The target is a polymerase nucleotidyl transferase domain-containing protein from Campylobacterales.

Target sequence: MTKEIIINQLSKLKPKYEKEGLKIYGLFGSYAHDQATPESDIDILVEATPEFAARYGFSAIARLKDIEKEISNILGVKVDLADRSGMGQTAKKFIIDRTIYV

Starting minibinder: NDEDDEEDDEGLEELDEEGFKSMKKALLFFSRVMAEKVGDEKVNKALEKGDPAALLILFNILIKFHRKNGMEKNLREFRRKKRQLKRYLAAQ

Computed backbone of the complex, before any changes:
Amino acid sequence: MTKEIIINQLSKLKPKYEKEGLKIYGLFGSYAHDQATPESDIDILVEATPEFAARYGFSAIARLKDIEKEISNILGVKVDLADRSGMGQTAKKFIIDRTIYV
Amino acid sequence: NDEDDEEDDEGLEELDEEGFKSMKKALLFFSRVMAEKVGDEKVNKALEKGDPAALLILFNILIKFHRKNGMEKNLREFRRKKRQLKRYLAAQ
Repeated sequence: MTKEIIINQLSKLKPKYEKEGLKIYGLFGSYAHDQATPESDIDILVEATPEFAARYGFSAIARLKDIEKEISNILGVKVDLADRSGMGQTAKKFIIDRTIYV
Repeated sequence: NDEDDEEDDEGLEELDEEGFKSMKKALLFFSRVMAEKVGDEKVNKALEKGDPAALLILFNILIKFHRKNGMEKNLREFRRKKRQLKRYLAAQ
């Protein structure tokens, strides 16, 4: 699994999840920086919006976990969705600057 | 802002401590997603700490948001859960 394949797949998936109100920003972490090992997760930067909250209500957290599993199944590698709104300010800036955006 | 408290209480399940923890987890998620719509730094800081008064304020914001967006099923759920939280807090 290469970062180019991941980026291409995320670009294809982006419209589907954005219609649900989940922004798909891009790839960060070990796969984005050619440091991935066989044990590495694919780190994807996302953002849940008020529209996502309106659509799913109290099921929103469960839906995020389902989306994580859906993308993991498509890519064949465990995916970790990092929600931008839940990040501390220092980590947020560091990740934003090092994300390969789709 | 308590206008929606007149909803039918028939079948309203009592919130136990485990249910409160689950509800609080969901509300903390909403607090991050809705922080801009809350628009009050002190309220947002209180939400980060799980303050009960701030959680009720967040419910009002969520109810208004769902009403504006025509999400009738979710709106009824949020109204019911707000009543559950109010009763739980009153019993503490």

All structures and binding outcomes described here are computational predictions, and none comes from an assay.

What does Phe65Tyr, in helix 4 of the binder, do to the starting design?

Result: The mutant scores about level with the starting design, which remains the reference, the best design so far. Either ring rests against the target's Pro50 and Ala54. The binder's His66 gains a hydrogen bond to the backbone of that alanine, but with no clear benefit.

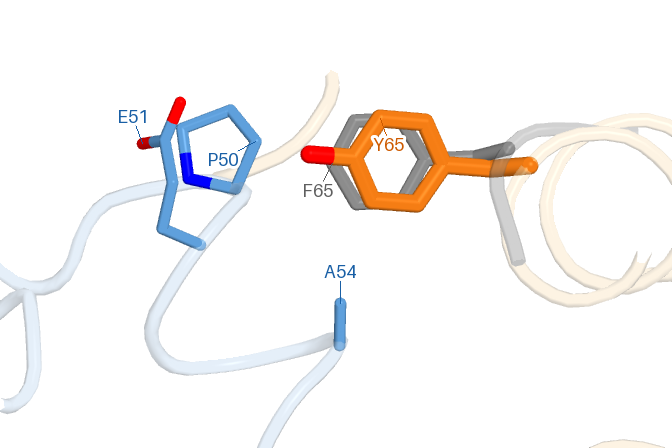
Phe65Tyr near target Pro50, Glu51 and Ala54, with the old side chain in gray, the new one in orange and target residues in blue. The close-ups each come from a single predicted structure, whose polar contacts are dashed; a bond that most other predictions lack is treated as absent in the text.

How does Leu27Tyr, in binder helix 2, fare?

Result: It scores far below the reference. Leu27 only grazes the target's Phe58, yet with tyrosine here the binder cannot be placed reliably on the target. The larger, more polar ring may fit poorly, though so slight a contact does not explain so large a drop.

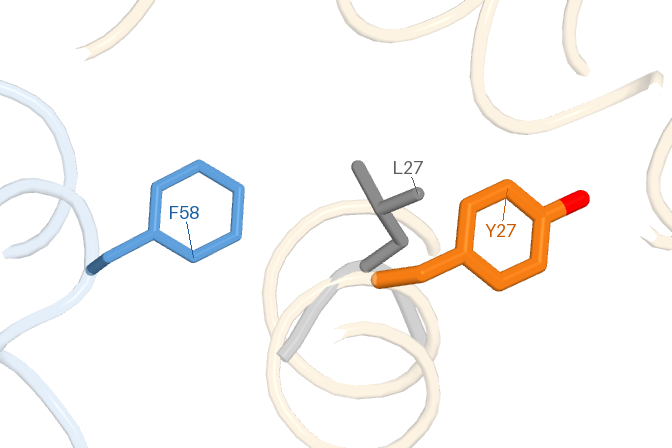
Leu27Tyr beside the target's Phe58.

What follows from Asn74Asp in binder helix 5?

Result: The mutation is predicted to weaken binding. Asn74 forms a hydrogen bond to the backbone of target Ala54, whereas the mutant has no dependable bound arrangement. Aspartate is similar in size but is charged and cannot donate a side-chain hydrogen bond, which suggests that the neutral amide matters.

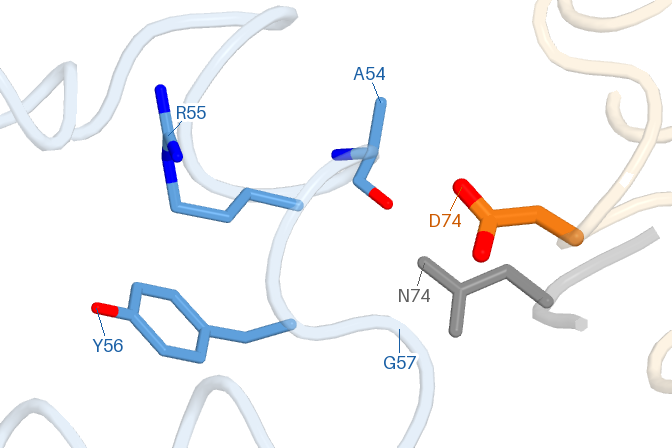
Asn74Asp with target Ala54, Arg55, Tyr56 and Gly57.

Back in binder helix 2, what about Leu27Ile?

Result: This mutant scores below the reference. Leucine's light touch on target Phe58 gives way to an uncertain placement of the whole binder. Isoleucine is also hydrophobic but branches closer to the backbone, so, taken with the tyrosine result, leucine's particular shape may be what counts.

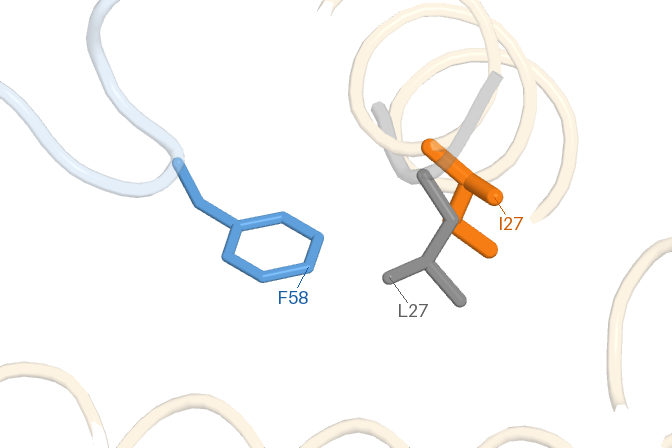
Leu27Ile next to target Phe58.

What is the effect of Phe29Gly, also in binder helix 2?

Result: Predicted binding weakens sharply. The Phe29 ring sits in a hydrophobic patch formed by the target's Ala48, Ala60, Ile61 and Leu64, and no convincing complex emerges without it. Glycine presumably leaves that patch uncovered and may also loosen the helix.

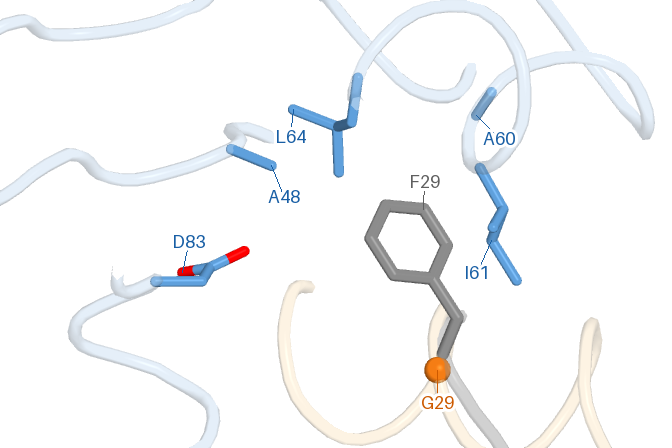
Phe29Gly, laid onto the earlier design's pose, with target Ala48, Ala60, Ile61, Leu64 and Asp83.

What happens with Met34Tyr in binder helix 2?

Result: The mutant scores far above the reference and takes its place. Methionine touched only the target's Pro50. Tyrosine keeps that contact, reaches target Ala53 and hydrogen-bonds to the Pro50 backbone. A ring with a polar tip probably suits this spot by covering small nonpolar residues while engaging exposed backbone.

The interface also shifts elsewhere. Binder Glu77 gains a contact with target Gly57 and a hydrogen bond to the backbone of target Phe58. Binder Phe29 trades target Leu64 for Ala53, and binder Phe65 leaves target Pro50 and Ala54.

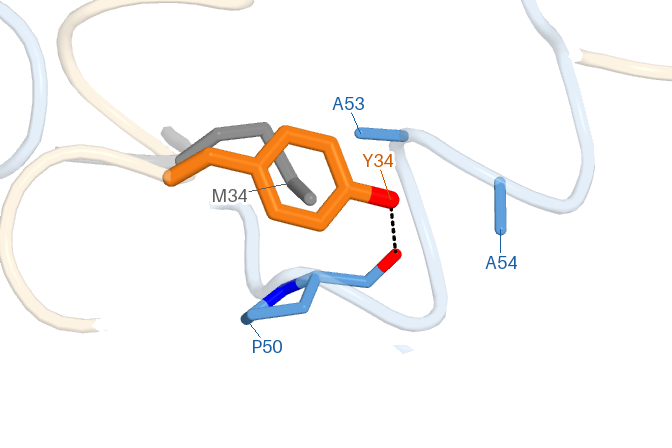
Met34Tyr with the target's Pro50, Ala53 and Ala54.

With Tyr34 carried forward, what does Arg32Thr do in binder helix 2?

Result: Predicted binding is essentially unchanged, and the reference keeps arginine. Arg32 touches the target's Gly86, while threonine touches the adjacent Ser85 instead. Neither a long side chain nor a positive charge seems necessary here.

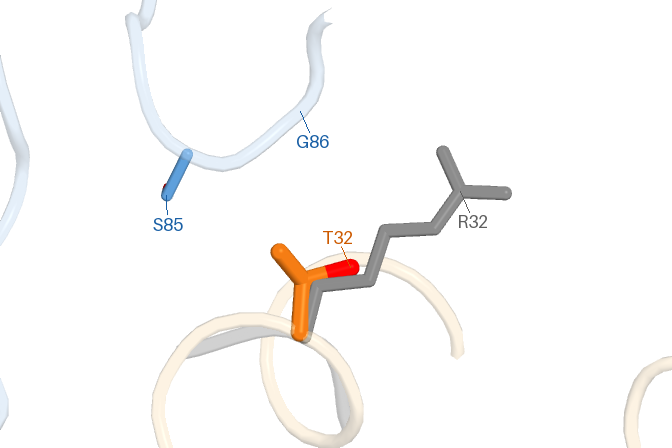
Arg32Thr beside target Ser85 and Gly86.

How does Asn74His, in binder helix 5, compare with the reference?

Result: It scores far below. Histidine retains asparagine's contact and backbone hydrogen bond with target Ala54 and adds a contact with target Gly57. However, binder Tyr34 loses its hydrogen bond to target Pro50, and binder Phe29 and Glu77 lose target Ala53 and Gly57, respectively. The bulkier ring may nudge the interface out of register. Together with the aspartate result, this points to a small, neutral amide.

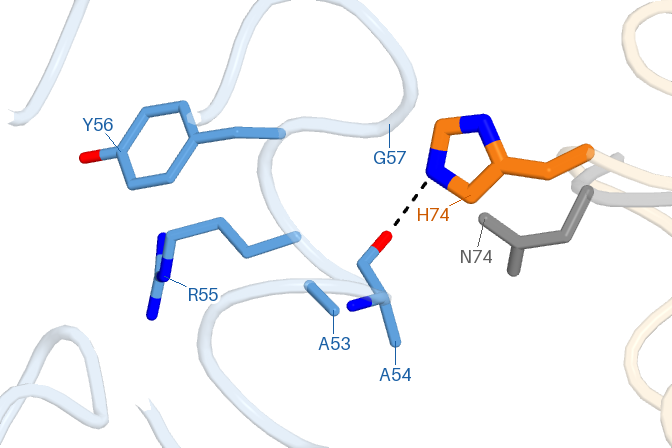
Asn74His along the target stretch from Ala53 to Gly57.

What comes of Phe29Tyr in binder helix 2?

Result: The mutation is predicted to weaken binding greatly. The ring still meets target Ala48, Ala60 and Ile61 and exchanges Ala53 for Leu64, while binder Tyr34 loses its hydrogen bond to target Pro50. A hydroxyl is probably costly to bury in this patch. Given the glycine result too, the site appears to favor a large, wholly nonpolar side chain.

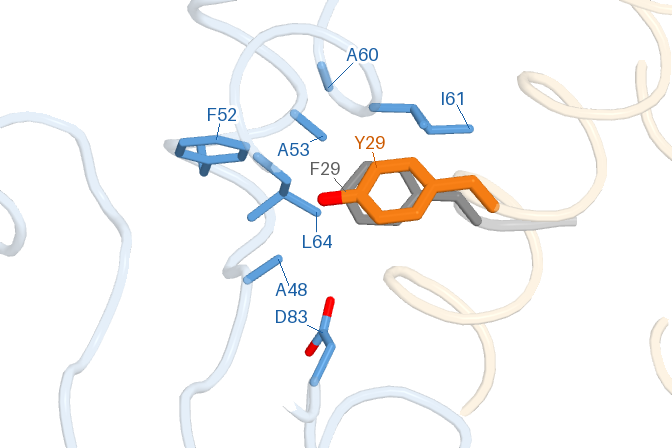
Phe29Tyr among target residues including Ala48, Ala53, Ala60, Ile61 and Leu64.

Where does His66Leu, in binder helix 4, leave the design?

Result: The mutant scores above the reference and becomes the new one. Neither the histidine in the outgoing reference nor the leucine touches the target consistently, so direct contacts do not explain the gain. Leucine may stabilize the helix or adjust the binder's internal packing. Elsewhere, binder Leu27 gains target Phe58, binder Val33 gains target Ala53, and binder Phe29 moves from target Ala53 back to Leu64. Binder Phe30 lets go of target Gly57 and Phe58.

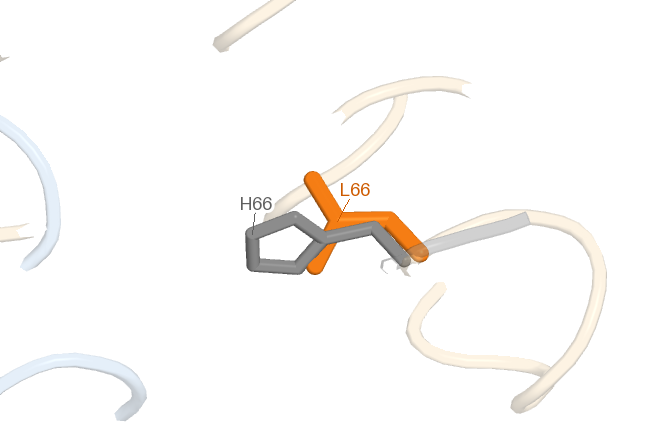
His66Leu, with no target residue near enough to be drawn.

With Tyr34 and Leu66 both in place, what does Val33Leu do in binder helix 2?

Result: Predicted binding falls steeply. Valine nestles against the target's Ala48, Thr49, Pro50 and Ala53, but leucine keeps only Ala48, and binder Tyr34 also loses touch with target Ala53. The space seems to fit a compact side chain, and a longer one may hold the surfaces apart.

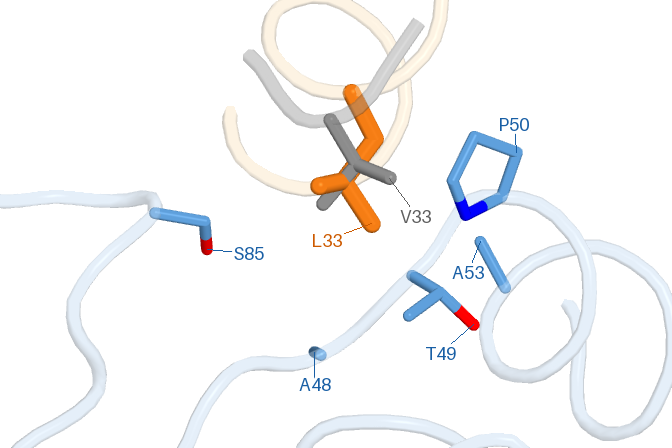
Val33Leu with target Ala48, Thr49, Pro50, Ala53 and Ser85.

How does the design respond to Lys73Trp in binder helix 5?

Result: This mutant scores far below the reference. Lys73 hydrogen-bonds to the backbone of target Arg55, whereas tryptophan finds no lasting partner on the target. Binder Arg32 also loses target Ser85. A flexible chain ending in an amine can probably reach backbone that a rigid indole cannot.

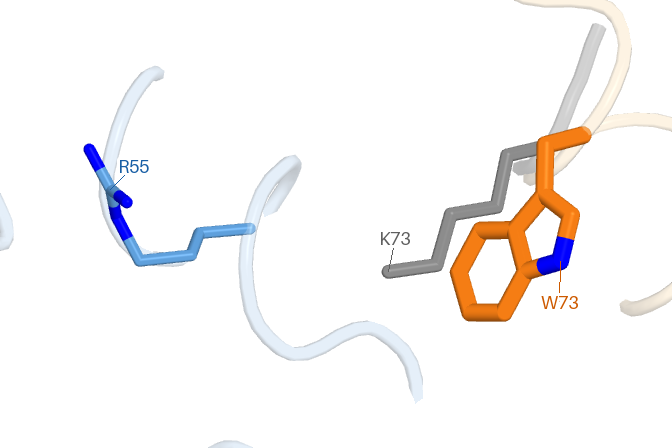
Lys73Trp near the target's Arg55.

What about Glu77His, one turn further along binder helix 5?

Result: Binding is predicted to be much weaker. Glu77 lies against target Gly57 and Phe58 and hydrogen-bonds to the latter's backbone. With histidine, the complex is too uncertain for contacts to be read. The carboxylate likely accepts a bond from a backbone NH in a geometry that histidine reproduces poorly.

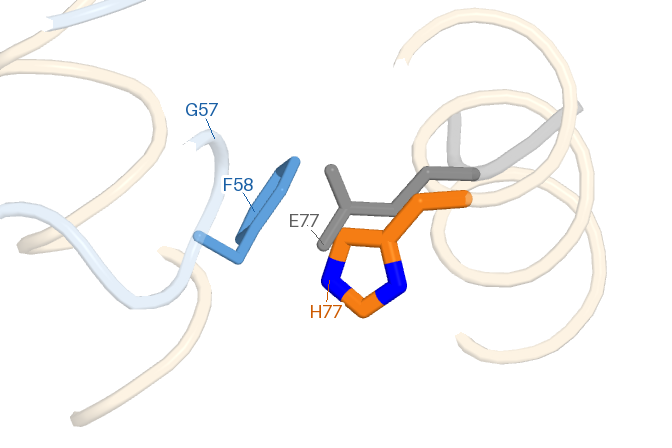
Glu77His beside target Gly57 and Phe58.

What does Lys81Leu bring to binder helix 5?

Result: It brings a large drop in predicted binding. Lys81 leans on the target's Phe58, and the mutant settles into no well-defined position on the target. Lysine can lay its long carbon chain along an aromatic ring and offer it a positive charge, so leucine may lack the reach, the charge or both.

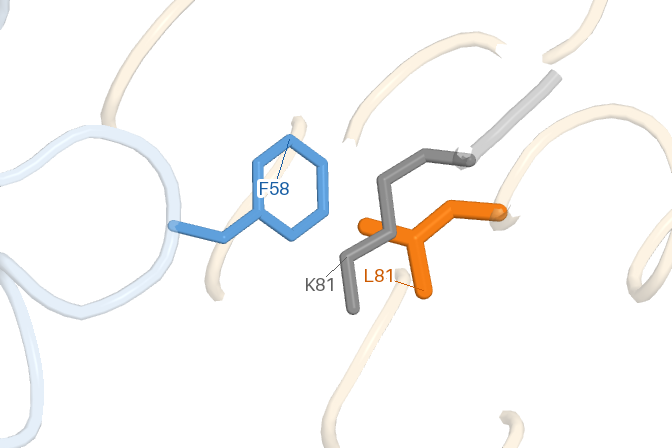
Lys81Leu with the target's Phe58.

How does Ala26Ser, in binder helix 2, turn out?

Result: It scores on a par with the reference and is not carried forward. Serine preserves alanine's contact with target Phe58 and adds a hydrogen bond to its backbone, while binder Arg32 loses target Ser85. The new bond may only repay the cost of taking a hydroxyl out of water.

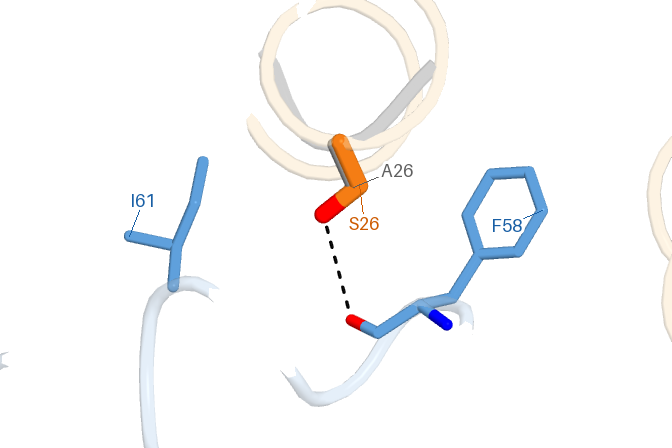
Ala26Ser near target Phe58 and Ile61.

What is the outcome of Lys37Gly in binder helix 2?

Result: The mutant scores below the reference. Lys37 rests on target Pro50, glycine makes no stable contact, and binder Tyr34 loses its hydrogen bond to that proline. Binder Phe30 regains target Gly57 and Phe58, but binder Leu27 loses target Phe58, and binder Phe29 swaps target Leu64 for Ala53. Lysine may help keep this helix seated, through both its contact and its greater helical preference.

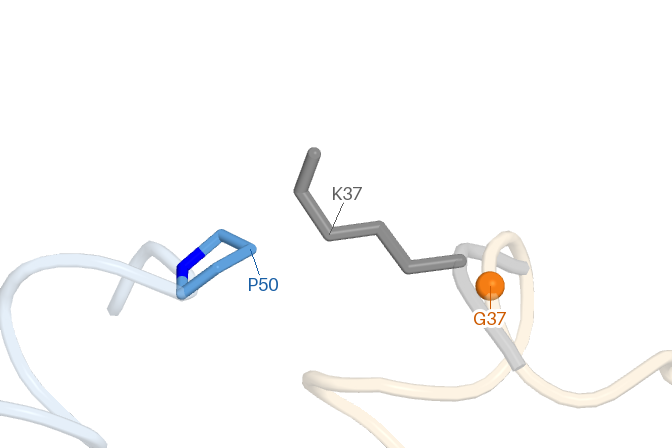
Lys37Gly next to target Pro50.

What does Tyr34Trp do in binder helix 2?

Result: It is predicted to weaken binding. Tryptophan keeps the hydrogen bond to the target's Pro50 backbone and the contacts with Pro50 and Ala53, and it adds Ala54. Binder Phe30 gains target Gly57 and Phe58, but binder Arg32 and Val33 lose target Ser85 and Ala53, respectively, and binder Phe29 shifts from target Leu64 to Ala53. Tyrosine seems the best fit of the three residues tried, supplying a bond that methionine lacks without the bulk of tryptophan.

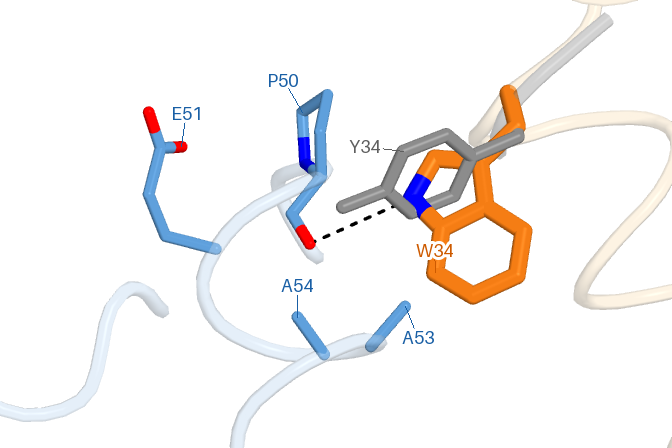
Tyr34Trp with target Pro50, Glu51, Ala53 and Ala54.

Which design comes out best overall?

The design carrying Met34Tyr and His66Leu scores far above the starting design, and its interface is predicted with confidence.

Final sequence: NDEDDEEDDEGLEELDEEGFKSMKKALLFFSRVYAEKVGDEKVNKALEKGDPAALLILFNILIKFLRKNGMEKNLREFRRKKRQLKRYLAAQ

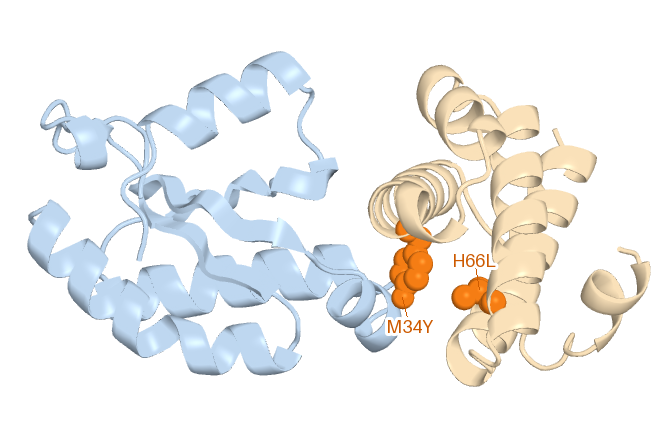
The whole final complex, with the target in pale blue, the binder in pale orange and the side chains changed by Met34Tyr and His66Leu as orange spheres.

What does this target want from a binder?

The predictions favor closely fitted nonpolar contacts combined with hydrogen bonds to the target's backbone, supplied mainly by binder helices 2 and 5. On helix 2, they favor phenylalanine at position 29 for the target's Ala48, Ala60, Ile61 and Leu64 patch. Around target Pro50, they favor a compact valine at 33, a hydrogen-bonding tyrosine at 34 and lysine at 37.

On helix 5, the polar side chains of Lys73, Asn74 and Glu77 engage the backbone of target Arg55, Ala54 and Phe58, respectively. The binder's Leu27 and Lys81 both touch target Phe58 and appear worth keeping, and leucine is preferred to histidine at binder position 66 despite making no lasting target contact. Binder positions 26, 32 and 65 each tolerate the one alternative tried.

The predictions argue against glycine at binder positions 29 and 37, a hydroxyl on the ring at 29, extra bulk at 27, 33 or 74, a ring larger than tyrosine's at 34, and giving up the polar side chains that reach the target's backbone. An added contact or hydrogen bond does not by itself improve predicted binding, so each mutation is best judged by what happens across the whole interface.